# Side-chain edits in a minibinder against GDP-mannose pyrophosphatase

The target is GDP-mannose pyrophosphatase from unclassified Planctomycetaceae.

Target sequence, possibly a single domain: MILSAQPTDCTIANTPYLRLIDRGGWSFVQRTTGVGVVAIIAVTNENELLLVEQNRPPVNQSVLELPAGLVGDLSDLPLENLEQAAKRELLEEAGYEAENWVEWVTVASSAGLTDECVTLFFAQGLKKVGLGGGDANEKITVHQVPLAKIDNYLDQRVRSGTLLDGRVYAALYFLRAKTDLSF

Starting binder sequence: SLEAKLEELREIIADLEEDIAKLEQAASNGRNARQARMKARELRRLIRINERHMEAIREKMEAEARQ

A model of the two together, with the target as the first chain:
Amino acid sequence: MILSAQPTDCTIANTPYLRLIDRGGWSFVQRTTGVGVVAIIAVTNENELLLVEQNRPPVNQSVLELPAGLVGDLSDLPLENLEQAAKRELLEEAGYEAENWVEWVTVASSAGLTDECVTLFFAQGLKKVGLGGGDANEKITVHQVPLAKIDNYLDQRVRSGTLLDGRVYAALYFLRAKTDLSF
Amino acid sequence: SLEAKLEELREIIADLEEDIAKLEQAASNGRNARQARMKARELRRLIRINERHMEAIREKMEAEARQ
Repeated sequence: MILSAQPTDCTIANTPYLRLIDRGGWSFVQRTTGVGVVAIIAVTNENELLLVEQNRPPVNQSVLELPAGLVGDLSDLPLENLEQAAKRELLEEAGYEAENWVEWVTVASSAGLTDECVTLFFAQGLKKVGLGGGDANEKITVHQVPLAKIDNYLDQRVRSGTLLDGRVYAALYFLRAKTDLSF
Repeated sequence: SLEAKLEELREIIADLEEDIAKLEQAASNGRNARQARMKARELRRLIRINERHMEAIREKMEAEARQ
């Protein structure tokens, strides 16, 4: 969601997808399209958390993340709301539909760098309806990680050099704080 | 493995076909027939997407076999 435009903003650089803004001497990045980001905390009926792993050009390596994506960046779905975007991203990236959706929280992505915010959804009642993995130009690996083993799994991934998106840890906090799932 | 992915896709398609059959039976019973037909159309689209994915995998397996 683009929240922050002010009369003193000066666009320093512009690309089709991103712009660099100067706000009173503070430089930061804005997306030119879309109205926000969604991420999905999806738990299977077997109490597994869905994670995705993909190469991220800005860090030039694979990153382990929640399924996530931009809201309203598709011309085919110009009136897509946050929940519709979350459903689409879960299907595209992980290959699942889910019966139950709850919007939990909106958090900043990196407030010193960008005005981007991410809305976290909780999804349950999952059914596998495709392989996931993104479109033909994306290589997204899907991981189904038992919550009972999640702490050890993440510790081992970090020790082996895997970069984690911080929202993965936020998901564990919210699962423990907002659900009856024990782990 | 590419073979394991093909097997998983076959299972997904079979499950979707079963769901379509349930929806078509519900539609013939009258209530919410339009919703059931729309849902069945969505599931058929998913089957087509998965079938195209299977073909891409088979082509990749054939290409690897020629090396």

All structures and effects on binding described here are computed, not measured.

1. The first variant changes the binder's isoleucine 12 to methionine and asparagine 50 to methionine. Ile12, in helix 1, rests against target Val129 and Gly130, while Asn50, in helix 2, hydrogen-bonds to the backbone of Val129. The pair is predicted to be severely damaging, and the starting design remains the running best. The variant cannot be placed reliably on the target. Methionine lacks both the branched shape of isoleucine and the amide of asparagine, and either loss could be responsible.

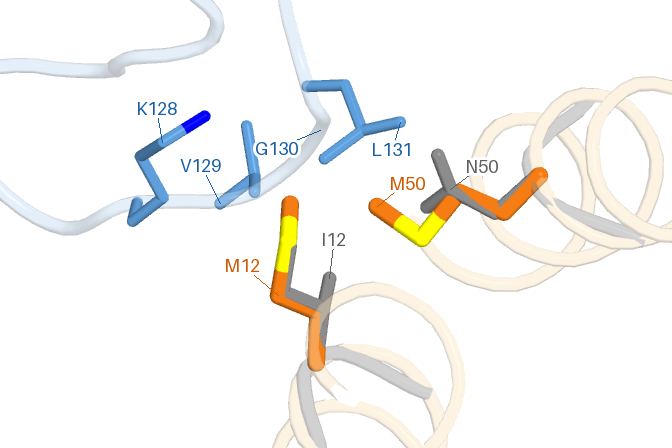
Isoleucine 12 to methionine and asparagine 50 to methionine are overlaid on the earlier pose, with old side chains gray, new ones orange and target Lys128 to Leu131 blue. Here and below, any dashes link polar atoms that lie close in one sampled model; the discussion ignores those that don't recur across predictions.

2. Changing isoleucine 12 to phenylalanine alters only the binder side chain lying against target Val129 and Gly130. By the model, this variant is far less likely to bind, and it is dropped. No dependable binding position emerges, perhaps because a rigid ring fits poorly so close to the target's loop.

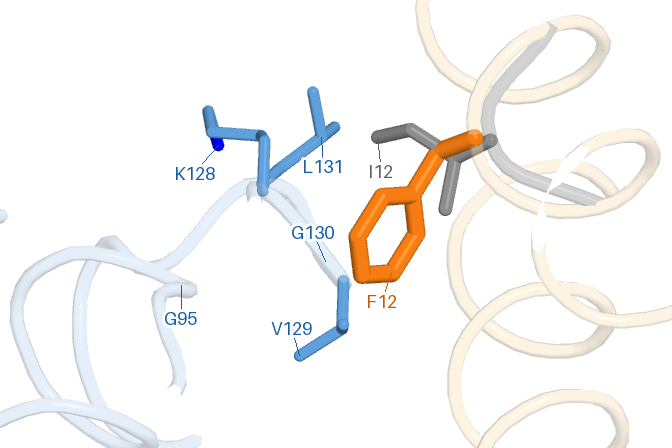
Isoleucine 12 to phenylalanine is overlaid on the earlier pose beside target Gly95 and Lys128 to Leu131.

3. This variant combines glutamate 8 to glutamine with isoleucine 12 to valine, both in helix 1. Glu8 forms a salt bridge with target Lys128 and touches Leu131, next to the stretch of loop that Ile12 covers. The combination is predicted to be highly damaging and is not kept. Its placement is again uncertain. One edit removes a charge and the other a methyl group, and this variant alone cannot separate their effects.

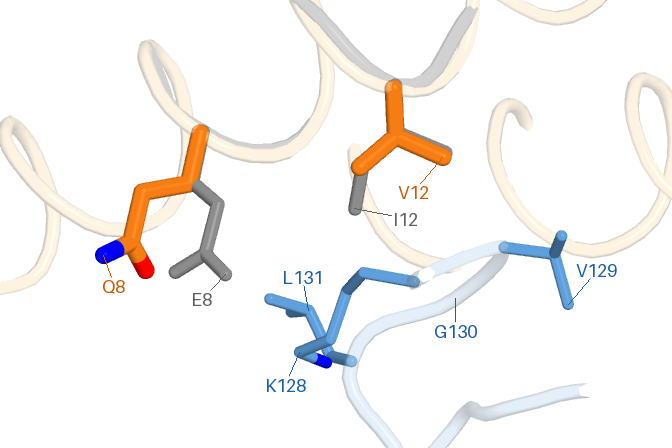
Glutamate 8 to glutamine and isoleucine 12 to valine are overlaid on the earlier pose near target Lys128 to Leu131.

4. In helix 2, histidine 53 to glutamine replaces a ring that leans on target Leu131. The edit is predicted to be advantageous, and the variant becomes the running best. Gln53 keeps the Leu131 contact, and farther along the interface binder Lys39 gains a salt bridge with target Glu97. The local contacts do not explain the gain, though the flexible amide may let the helix settle more favorably.

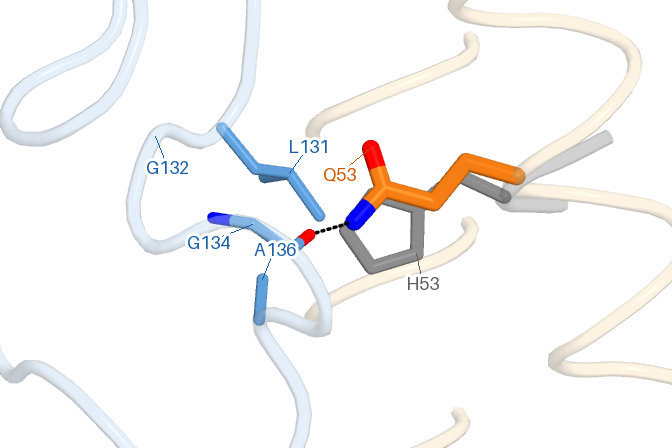
Histidine 53 to glutamine is shown with target Leu131, Gly132, Gly134 and Ala136.

5. Asparagine 50 to aspartate puts a carboxylate where the binder hydrogen-bonds to the backbone of target Val129. The change is predicted to be tolerated, with no clear gain, so Asn50 stays. Asp50 loses the hydrogen bond and only grazes Val129 and Gly130, which suggests that this bond is dispensable here.

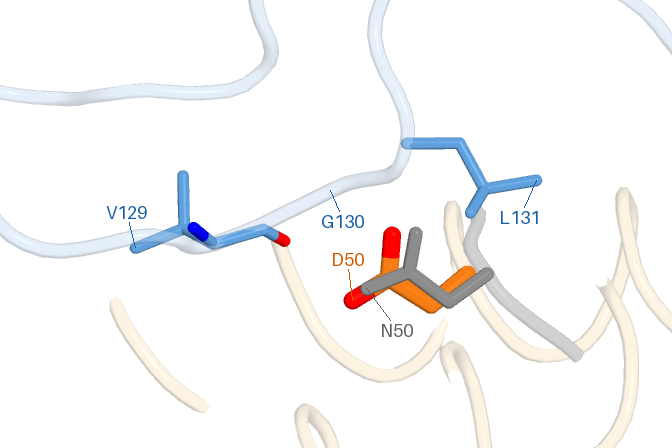
Asparagine 50 to aspartate is shown with target Val129, Gly130 and Leu131.

6. Glutamate 8 to glutamine now comes alone, at the binder residue that pairs with target Lys128 and touches Leu131. By the model, the variant is about as likely to bind as the running best, which stands. Gln8 still touches Leu131 but makes no salt bridge. The charge pair therefore seems to add little, making valine the likelier cause of the damage in variant 3, although that design lacks Gln53.

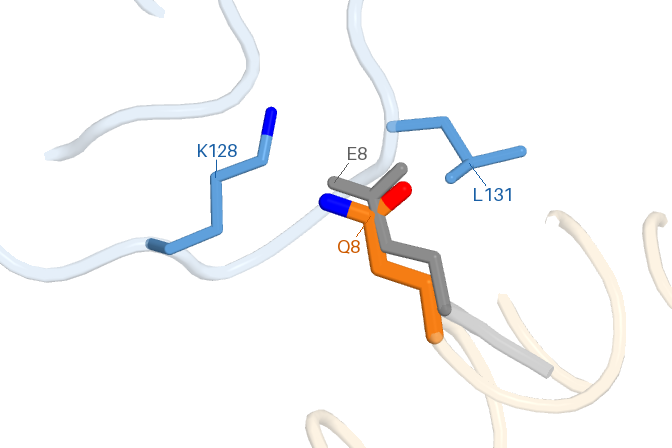
Glutamate 8 to glutamine appears beside target Lys128 and Leu131.

7. Leucine 46 to tyrosine enlarges a helix 2 side chain that sits against target Leu91 and Val129. The result is more likely to bind, by the model, and becomes the running best. Tyr46 retains these contacts and hydrogen-bonds to target Glu97, while binder Leu16 loses touch with Val129. Tyrosine probably suits a nonpolar patch with an acidic edge, since its ring can cover the patch while its hydroxyl reaches the carboxylate.

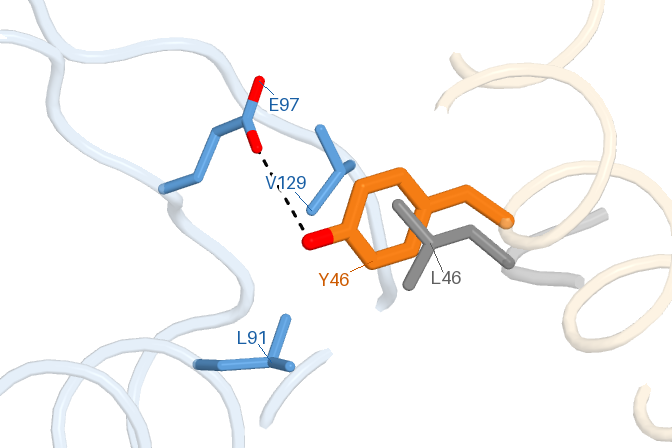
Leucine 46 to tyrosine is shown with target Leu91, Glu97 and Val129.

8. Asparagine 50 to serine shortens the binder side chain that bonds to the backbone of target Val129. This edit is predicted to be damaging and is discarded. Ser50 scarcely reaches Val129 and Gly130, and binder Gln53 comes away from target Leu131. Because aspartate gives up the same hydrogen bond without evident cost, serine's smaller size or the lost Leu131 contact is the likelier explanation.

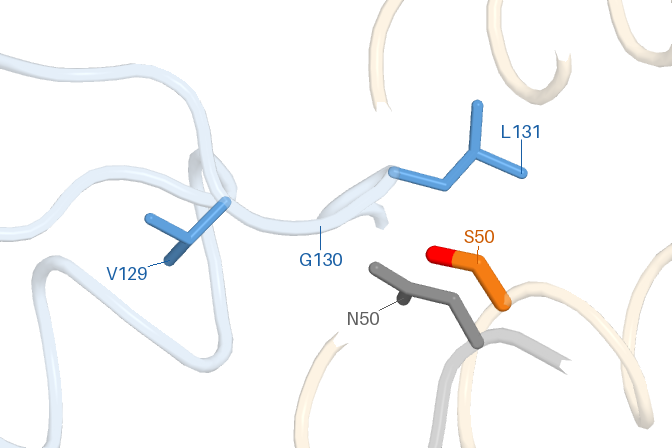
Asparagine 50 to serine appears beside target Val129, Gly130 and Leu131.

9. Tyrosine 46 to alanine removes the binder's ring from target Leu91 and Val129, and its hydroxyl from Glu97. The model makes this variant far less likely to bind, so Tyr46 is retained. Ala46 only brushes the nonpolar patch, and the binder shifts, breaking the salt bridges from its Glu8 and Asp15 to target Lys128 and Lys127, respectively. New contacts, including binder Ile49 against Leu91, apparently cannot replace a large side chain at position 46.

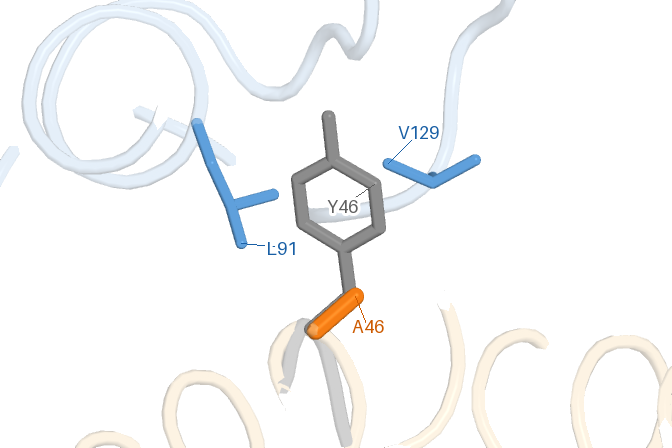
Tyrosine 46 to alanine is shown near target Leu91 and Val129, with the old binder overlaid on the new pose.

10. In helix 1, aspartate 19 to glutamate lengthens a residue that lies against target Lys127 and forms a salt bridge with it. The edit is predicted to be severely damaging, and Asp19 stays. Glu19 finds no lasting partner, the pose moves, and binder Glu8 and Asp15 lose their salt bridges. Since the charge is unchanged, the pairing with Lys127 seems to depend on exactly where the carboxylate sits.

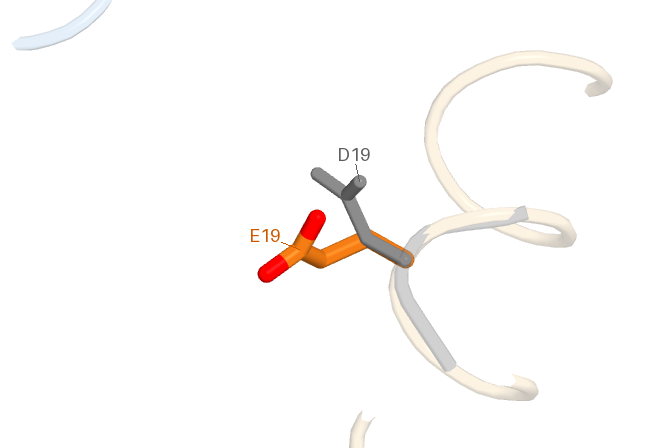
Aspartate 19 to glutamate is shown with the old binder overlaid on the new pose and no target residue near enough to draw.

11. Glutamate 8 to tyrosine comes together with lysine 39 to threonine. Binder Glu8 contacts target Lys128 and Leu131, while Lys39, in helix 2, pairs with target Glu97. By the model, the variant is much less likely to bind, and neither edit is kept. Tyr8 touches Leu131 without the Lys128 salt bridge, and Thr39 makes no consistent contact. The binder shifts, taking its Ile12 off target Lys128 and Gly130. Lost charge pairing may contribute, but neither edit can be singled out.

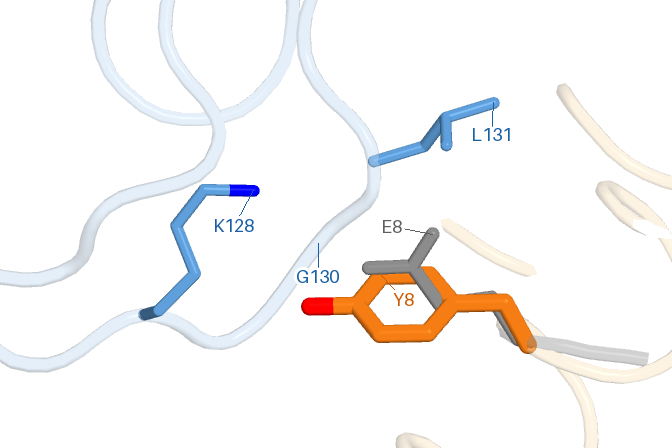
Glutamate 8 to tyrosine is shown near target Lys128, Gly130 and Leu131, with the old binder overlaid on the new pose.

12. Lysine 39 to serine changes only the binder's salt-bridge partner for target Glu97. It is predicted to be highly damaging, leaving the running best unchanged. Ser39 has no stable hold on the target, and binder Asp15 loses its salt bridge with target Lys127. Both variants with a short, neutral residue here fare poorly, suggesting that this part of helix 2 needs a long, positive side chain facing the acidic strand.

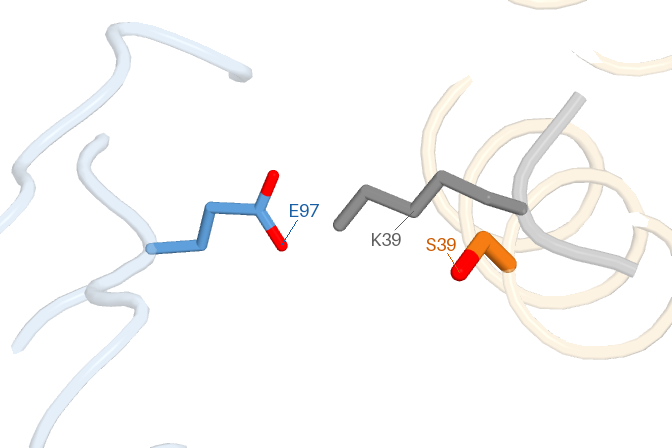
Lysine 39 to serine appears beside target Glu97.

13. This variant joins aspartate 15 to serine, in helix 1, with glutamate 42 to arginine, in helix 2. Asp15 forms a salt bridge with target Lys127, and Glu42 sits near the like-charged target Glu97. Together the edits are predicted to be advantageous, and both enter the running best. Ser15 hydrogen-bonds to Lys127, while Arg42 takes over the Glu97 salt bridge from binder Lys39. Turning repulsion into attraction is a plausible reason, although neither edit is tested alone.

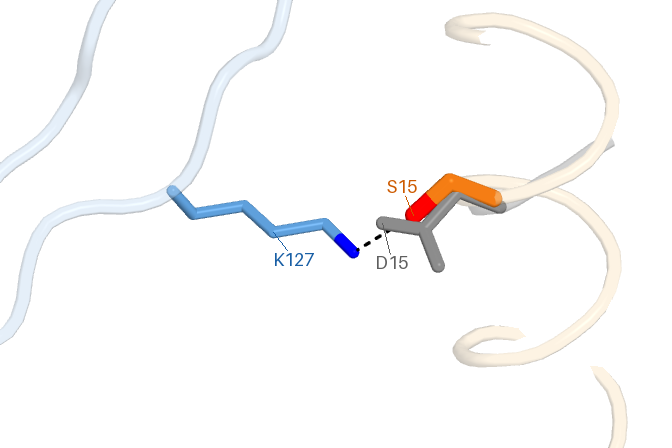
Aspartate 15 to serine is shown with target Lys127.

14. Leucine 43 to tyrosine alters a helix 2 residue that hardly reaches target Glu97. The variant is more likely to bind, by the model, and is carried forward. Tyr43 hydrogen-bonds to Glu97 and lies against both it and target Lys127, while binder Asp19 gains close contact with Lys127. The ring probably fills space along these side chains that leucine leaves open, with the hydroxyl adding a polar anchor.

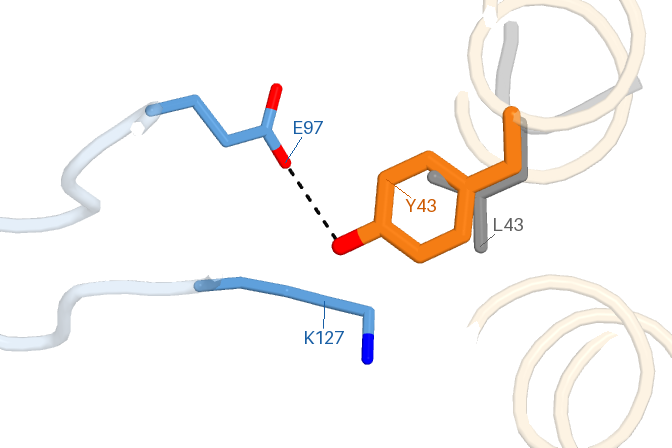
Leucine 43 to tyrosine is shown with target Glu97 and Lys127.

15. Glutamate 8 to histidine places a ring where the binder pairs with target Lys128 and touches Leu131. The edit is predicted to be damaging, and Glu8 is kept. His8 holds only the Leu131 contact. Glutamine does the same and is tolerated, so the contacts do not explain the difference; ring shape or the intervening edits may matter.

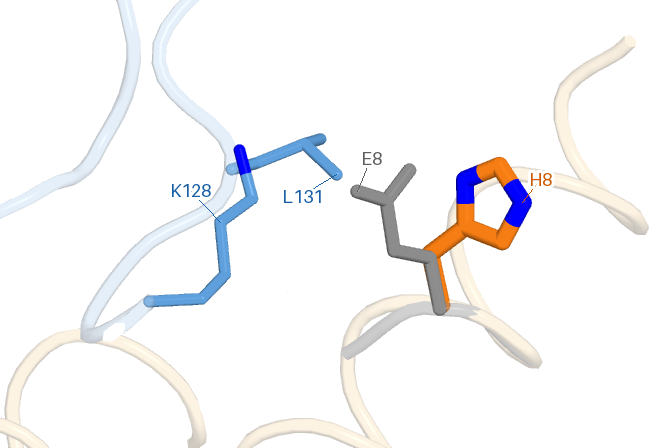
Glutamate 8 to histidine appears beside target Lys128 and Leu131.

The best design overall is variant 14, which carries Ser15, Arg42, Tyr43, Tyr46 and Gln53. By the model, it is far more likely to bind than the starting design, and its interface is predicted with confidence.

Final binder sequence: SLEAKLEELREIIASLEEDIAKLEQAASNGRNARQARMKARRYRRYIRINERQMEAIREKMEAEARQ

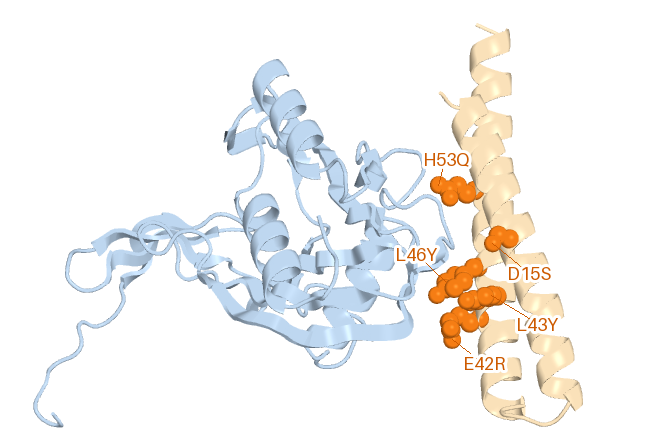
The final complex shows the target in pale blue and the binder in pale orange, with side chains that differ from the start as orange spheres.

The predictions favor a binder that covers target Leu91 and the loop from Val129 to Leu131 while matching the charges alongside. On helix 1, they favor isoleucine at position 12 against the loop, with Lys5, Glu8 and Leu9 around target Leu131. Target Lys127 is met by a short acid at binder position 19, supported by Ser15 and Leu16. On helix 2, they favor tyrosines at 43 and 46, which combine packing with hydrogen bonds to target Glu97, and long, positive side chains at 39 and 42, which in the final design pair with target Glu99 and Glu97, respectively. Binder Asn50 and Gln53 supply amides along the loop.

The predictions argue against a bulky ring at binder position 12, and possibly methionine or valine there. They also disfavor a longer acid at 19, a short neutral residue at 39, alanine at 46, serine at 50 and histidine at 8.